Q: The target is a carboxymuconolactone decarboxylase family protein from Mycobacterium sp.

Target sequence: MARTPLGTISEYTRHGDNPTPPNLALSIGHPTALADANLALFGCLARGDVSARFRKLATLSVAAVLRNGYEWGHHAPTAAGVGISKKCVDAIRNGERGVLDDSDQLIVDYAAAVERQDVSDDLWRRISAELTVPQQVQLTTLSALYGFYSRIQVALQVDQDLGYDSEF

Starting minibinder: GEPAWEKRDRALNKEIAPLLARSQKRLAELKAELARRGNKDPPLREVVFKRYHRIRRALFMAQVDPDESLAMLRSLALLD

The two are predicted to dock like this:
């Protein structure tokens, strides 16, 4: 059971009694301005230079490191929508190597290392060879942000959203 | 000129707009189906329940991360 009640976010376009913000976003809304700042940061990353595919890989990777059922429940089902096969999702979940292509595996490894605070010089060299400086910073920030969300979700015992599974 | 992200965002929103419109129509059908089912056929009801709430999430996400909203909507189409 959640330790704090859901908060609020600023006005957003409604379609009847839809849409529904995720519980995590609402949980940060004490006060509303805090939730708005979070969504603004997330929105900057969403509109940045890192592809939707790489962002999904990083998100799944951090969720797998942390065994985070809240984020896994949200993001594993949407992986197909950016072209990540179920076989690849399972490989990320289980830490299986040799399934993802080299570029995807590099992103997964990097995001995991960001979460573990264990980015080696070799891993950095490989990332910096593939990404522009804006992409390097944005991917790093996004990976760290999912660690930030996970700590909030665990500490506040944020409930999973209706219609989503919590099982990692 | 126009920043690159604004051009990409406008192109992406053009792609997602018809999916959002179909999703809104589908959402009304799913809400009515949930009301009709009550507790009948729990496995099928659970599928309808999950789809209903995931579409609601995609409609919110369209305003924050259109790429993620599109991924959500594509994945729901793959489920049915």
């Amino acid at each position: 059971m959640a330790r704090t009640p859901l908060g609020t976010i600023s006005e957003y376009t409604r379609h009847g009694d839809n849409p529904t913000p995720p519980n995590l976003a609402l949980s940060i809304g004490h006060p509303t301005a805090l939730a708005d700042a979070n969504l603004a940061l997330f929105g900057c990353l969403a509109r940045g230079d890192v592809s939707a595919r790489f962002r999904k890989l990083a998100t799944l990777s951090v969720a797998a490191v942390l065994r985070n059922g809240y984020e896994w429940g949200h993001h594993a089902p949407t992986a197909a929508g950016v072209g990540i096969s179920k076989k690849c999702v399972d490989a990320i979940r289980n830490g299986e190597r040799g399934v993802l292509d080299d570029s995807d595996q590099l992103i997964v490894d990097y995001a995991a290392a960001v979460e573990r605070q264990d980015v080696s010089d070799d891993l950095w060299r490989r990332i910096s060879a593939e990404l522009t400086v804006p992409q390097q910073v944005q991917l790093t920030t996004l990976s760290a942000l999912y660690g930030f969300y996970s700590r909030i979700q665990v500490a506040l015992q944020v409930d999973q959203d209706l219609g989503y599974d919590s099982e990692f | 000129g126009e920043p690159a992200w604004e051009k990409r965002d406008r192109a992406l929103n053009k792609e997602i707009a018809p999916l959002l419109a179909r999703s809104q129509k589908r959402l009304a059908e799913l809400k009515a189906e949930l009301a009709r089912r009550g507790n009948k056929d729990p496995p099928l009801r659970e599928v309808v329940f999950k789809r209903y709430h995931r579409i609601r999430r995609a409609l919110f996400m369209a305003q924050v991360d259109p790429d993620e909203s599109l991924a959500m909507l594509r994945s729901l189409a793959l489920l049915d």

A: Every structure and outcome here is a computed prediction, not a laboratory measurement.

Q: The first variant has R to N at position 8 and Q to S at position 63. Binder R8 hydrogen-bonds to the target backbone from A46 to G48, and Q63 touches target Y12 and T13. Is binding tighter or looser?

A: Neither; predicted affinity is about the same. N8 has no lasting contact, while S63 keeps target T13 and bonds through its backbone to R47. Both original side chains seem dispensable.

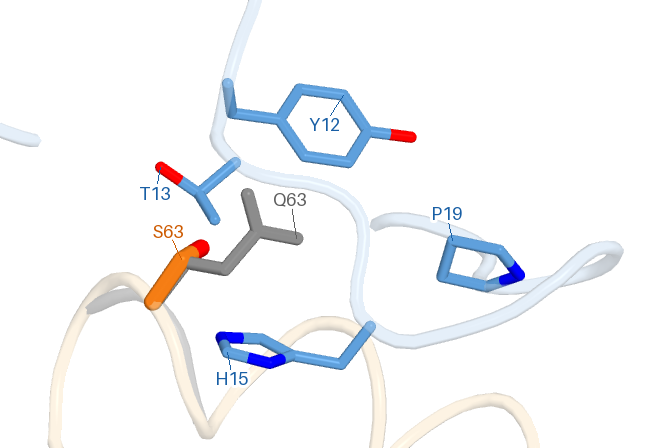
Q to S at position 63, with the old side chain gray, the new one orange, and target Y12, T13, H15 and P19 blue. Here and below, any dashes link polar atoms that lie close in one sampled model; the description keeps to bonds found in a majority of the models.

Q: With only Q to M at position 63, replacing that neighbor of target Y12 and T13, does the binder hold on differently?

A: Not really, in the prediction. M63 keeps target Y12 and loses the T13 hydrogen bond, which apparently matters little.

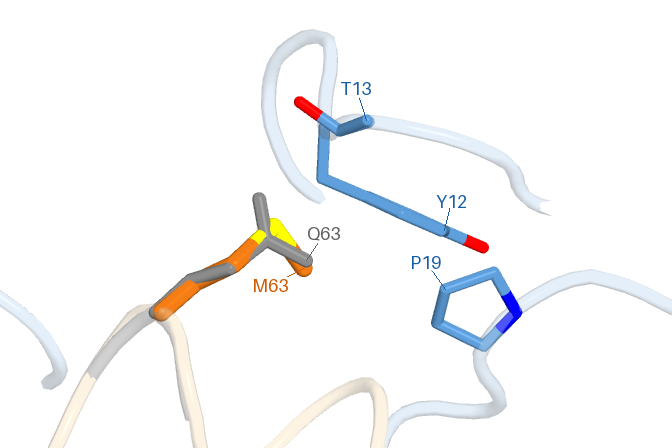
Q to M at position 63, beside target Y12, T13 and P19.

Q: Binder A71 and R74 both touch target G81, R74 with a hydrogen bond. Do A to V at position 71 and R to S at position 74 make the binder less effective?

A: No, it is predicted to be about as effective. V71 adds target T78 while S74 loses contact, possibly an even trade.

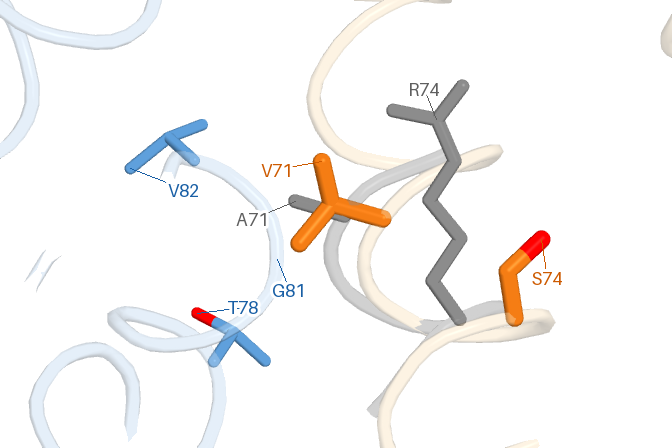
A to V at position 71 and R to S at position 74, near target T78, G81 and V82.

Q: Binder R57 forms a salt bridge with target D161 and touches T20, P22 and Y164. Does R to Q at position 57 raise binding?

A: It doesn't; predicted binding is flat. Q57 retains target P22 and Y164 and hydrogen-bonds to D161, perhaps making the charge unnecessary.

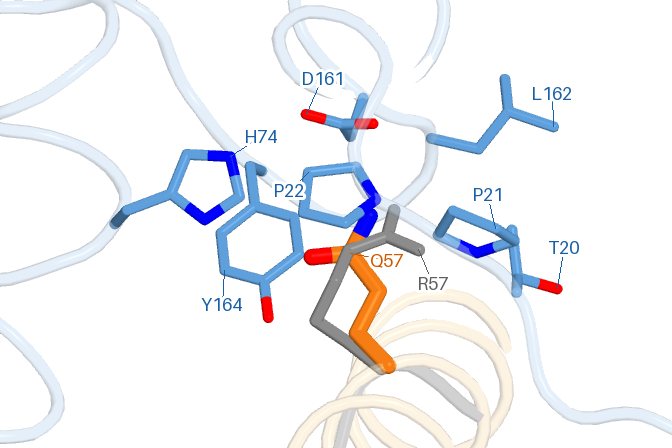
R to Q at position 57, among target T20, P22, D161 and Y164.

Q: Binder R54 bonds to the backbone of target G163 and rests against Y164. Is R to A at position 54 tighter or looser than the start?

A: Tighter, as modelled, and it becomes the best design so far. A54 only grazes target Y164, but binder H53, F60 and L78 gain target G163, L39 and A80, respectively, while some first-helix contacts disappear. Removing a long side chain may let the helices settle better.

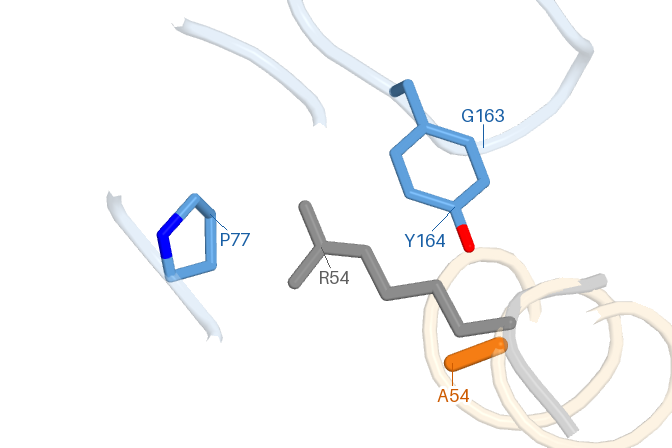
R to A at position 54, near target P77, G163 and Y164.

Q: Binder R56 hydrogen-bonds to target N18 and T20, and M72 touches target T78. If we add R to M at position 56 and M to L at position 72, does the hold change?

A: The computed hold is much as before. M56 lies against target D17 and N18 and keeps the backbone-to-backbone bond with T20, while L72 still meets T78. That probably suffices.

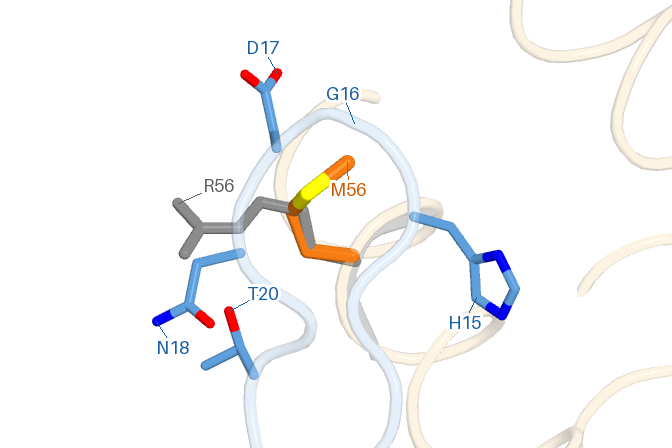
R to M at position 56, alongside target D17, N18 and T20.

Q: Binder K50 forms a salt bridge with target D165, as does D65 with target R55. Do K to N at position 50 and D to E at position 65 render the binder less effective?

A: Yes, predicted binding weakens. E65 keeps its contacts, whereas N50 loses its bridge. The missing charge is the likelier cause, though neither edit is tested alone.

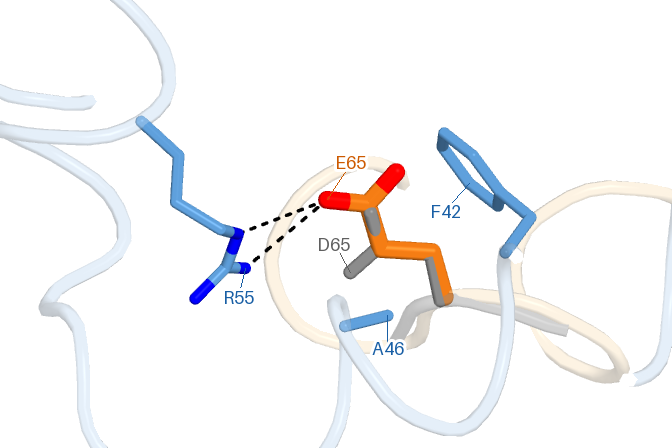
D to E at position 65, beside target F42, A46 and R55.

Q: In the best design so far, Q63 touches only target Y12. Does Q to M at position 63 raise binding here?

A: No, computed binding stays level. M63 adds target P19 and a backbone bond to R47, apparently to little effect.

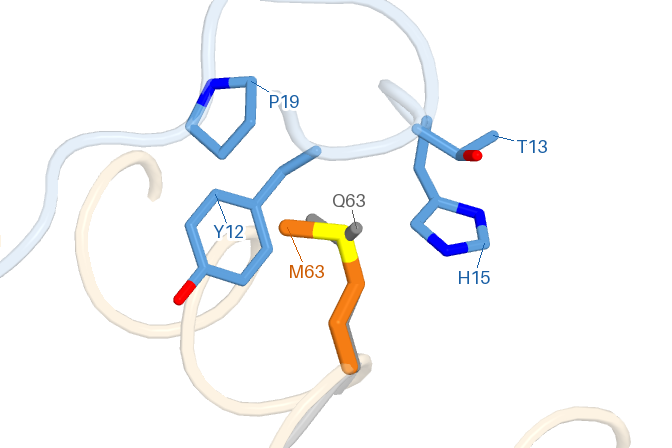
Q to M at position 63, near target Y12, T13, H15 and P19.

Q: Next come K to E at position 50, the partner of target D165, and L to I at position 59, which touches target P19. Tighter or looser?

A: Far looser, by prediction. I59 keeps target P19, but E50 loses the salt bridge. A negative charge near target D165 plausibly repels it, though the isoleucine may contribute.

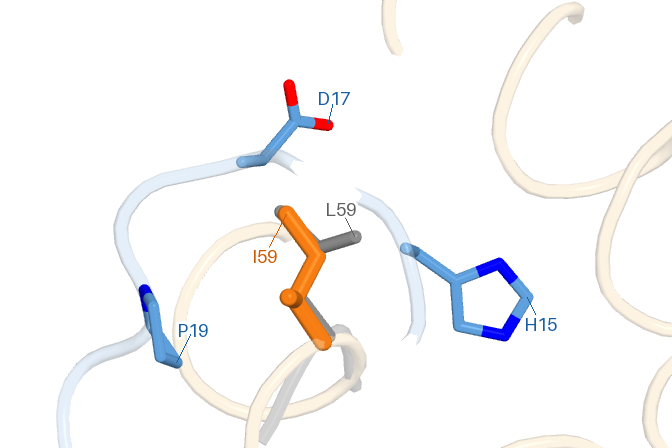
L to I at position 59, beside target H15, D17 and P19.

Q: Binder R56 bonds to target N18 and T20, and S75 to the target backbone at P77, T78 and G81. Do R to A at position 56 and S to L at position 75 alter the hold?

A: Yes, the modelled hold weakens. A56 keeps only its backbone bond to target T20, and L75 merely touches P77. Leucine lacks serine's hydroxyl and alanine has little reach, so either could be responsible.

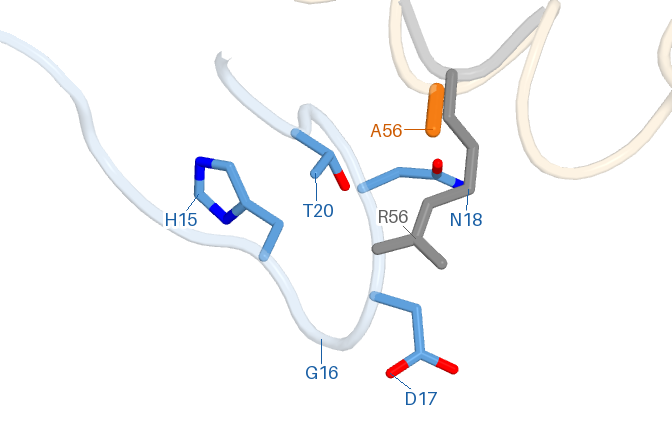
R to A at position 56, alongside target D17, N18 and T20.

Q: Binder L59 touches target P19, and M72 touches target T78. Do L to K at position 59 and M to I at position 72 make the binder less effective?

A: No, it is predicted to be more effective, and both edits carry forward. K59 keeps target P19 and adds a salt bridge to D17 and a hydrogen bond to its backbone, while I72 still meets T78. The new charge pair probably helps, but its share isn't isolated.

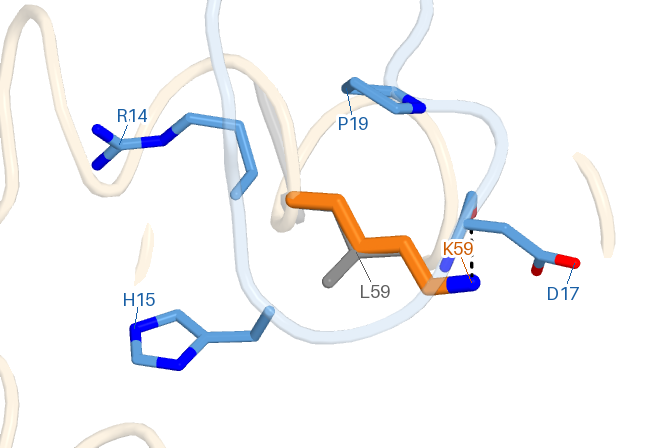
L to K at position 59, near target H15, D17 and P19.

Q: Binder E68 forms a salt bridge with target K56 and a hydrogen bond with T78. Does E to D at position 68 raise binding?

A: It doesn't; expected binding is about unchanged. The shorter D68 loses target T78 but keeps the bridge, suggesting charge matters more.

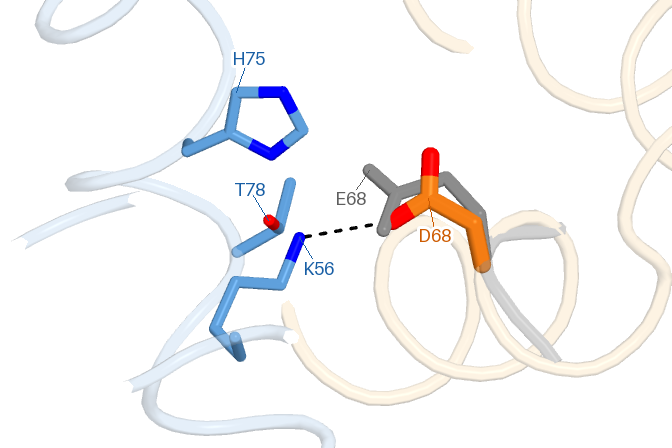
E to D at position 68, beside target K56, H75 and T78.

Q: Binder F60 nestles among target I9, Y12, P19 through P22, and L39, while M61 touches target P22. With F to N at position 60 and M to L at position 61, is binding tighter or looser?

A: Much looser in the prediction. N60 retains only target P19, and L61 makes no persistent contact. A small polar side chain probably cannot cover this largely hydrophobic patch, although both edits lose contacts.

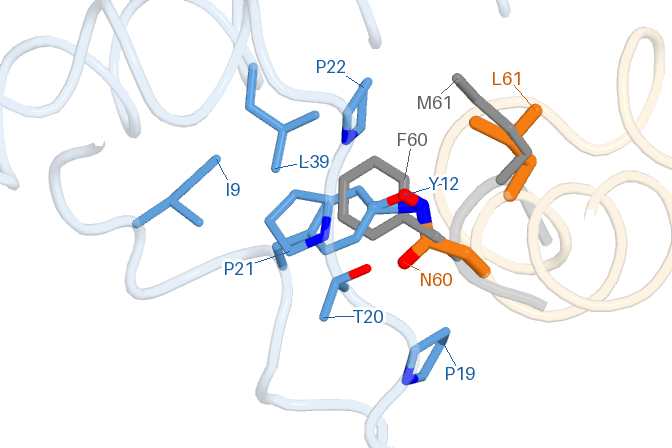
F to N at position 60 and M to L at position 61, among target I9, Y12, P19, P22 and L39.

Q: If F to W at position 60 replaces that same ring, does the binder hold on differently?

A: Not appreciably, as computed. W60 loses target I9 and Y12 but covers P19 through P22 and L39, so another aromatic ring seems to serve.

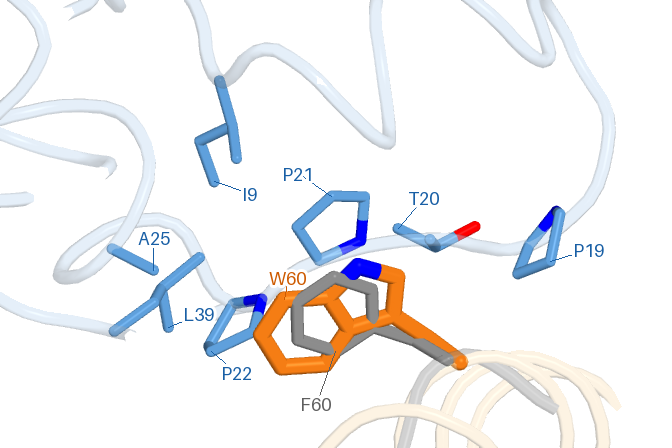
F to W at position 60, near target P19, P21, P22 and L39.

Q: Binder V64 touches target F42. Does V to R at position 64, together with F to W at position 60, leave the binder less effective?

A: No, predicted binding is similar. W60 again covers the target's prolines, and R64 only brushes residues including target L39 and R47. The valine contact appears nonessential.

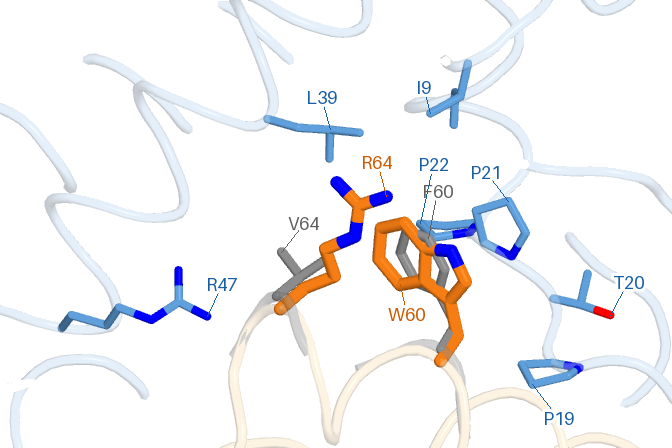
F to W at position 60 and V to R at position 64, among target I9, P19, P22, L39 and R47.

Q: Binder E68 pairs with target K56, and both E68 and I72 contact target T78. Do E to N at position 68 and I to F at position 72 raise binding?

A: They don't; they lower predicted binding sharply. N68 has only a hydrogen bond to target K56, while F72 still touches T78. Lost charge, added bulk or both may explain it.

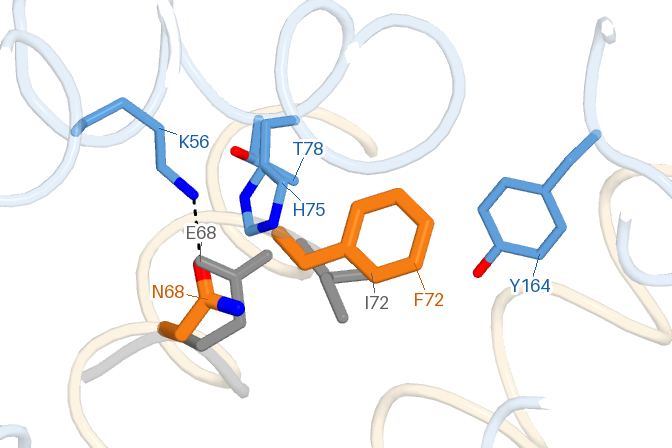
E to N at position 68 and I to F at position 72, near target K56, H75, T78 and Y164.

Q: Which design is best overall?

A: The one combining R to A at position 54, L to K at position 59 and M to I at position 72. It is predicted to bind far better than the start, with a confidently modelled interface.

Its sequence: GEPAWEKRDRALNKEIAPLLARSQKRLAELKAELARRGNKDPPLREVVFKRYHAIRRAKFMAQVDPDESLAILRSLALLD

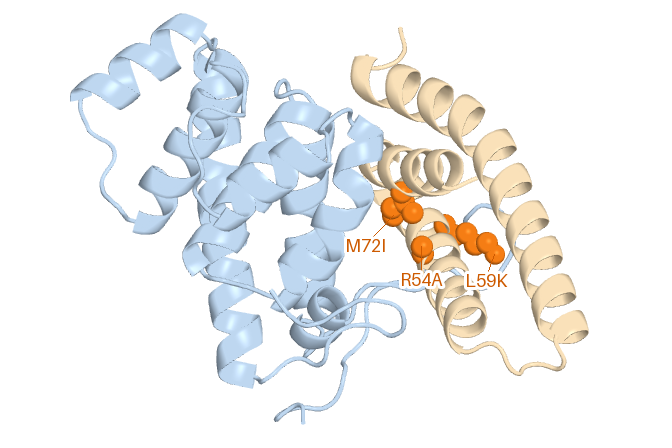
The final complex, with the target pale blue, the binder pale orange and the changed side chains as orange spheres.

Q: What does this target want from a binder?

A: The predictions favor an aromatic ring at binder position 60 against the target's proline-rich loop, plus complementary charges: lysines at 50 and 59 for target D165 and D17, and an acid at 68 for target K56. They also favor alanine over arginine at 54, an aliphatic side chain such as isoleucine at 72, and serine at 75 to bond with the target backbone. Binder positions 57, 63 and 64 seem tolerant.

They disfavor removing or reversing the charge at 50, neutralizing 68, a small polar residue at 60, alanine at 56, and extra bulk at 72 or 75. These cautions all come from paired edits, so each is an inference.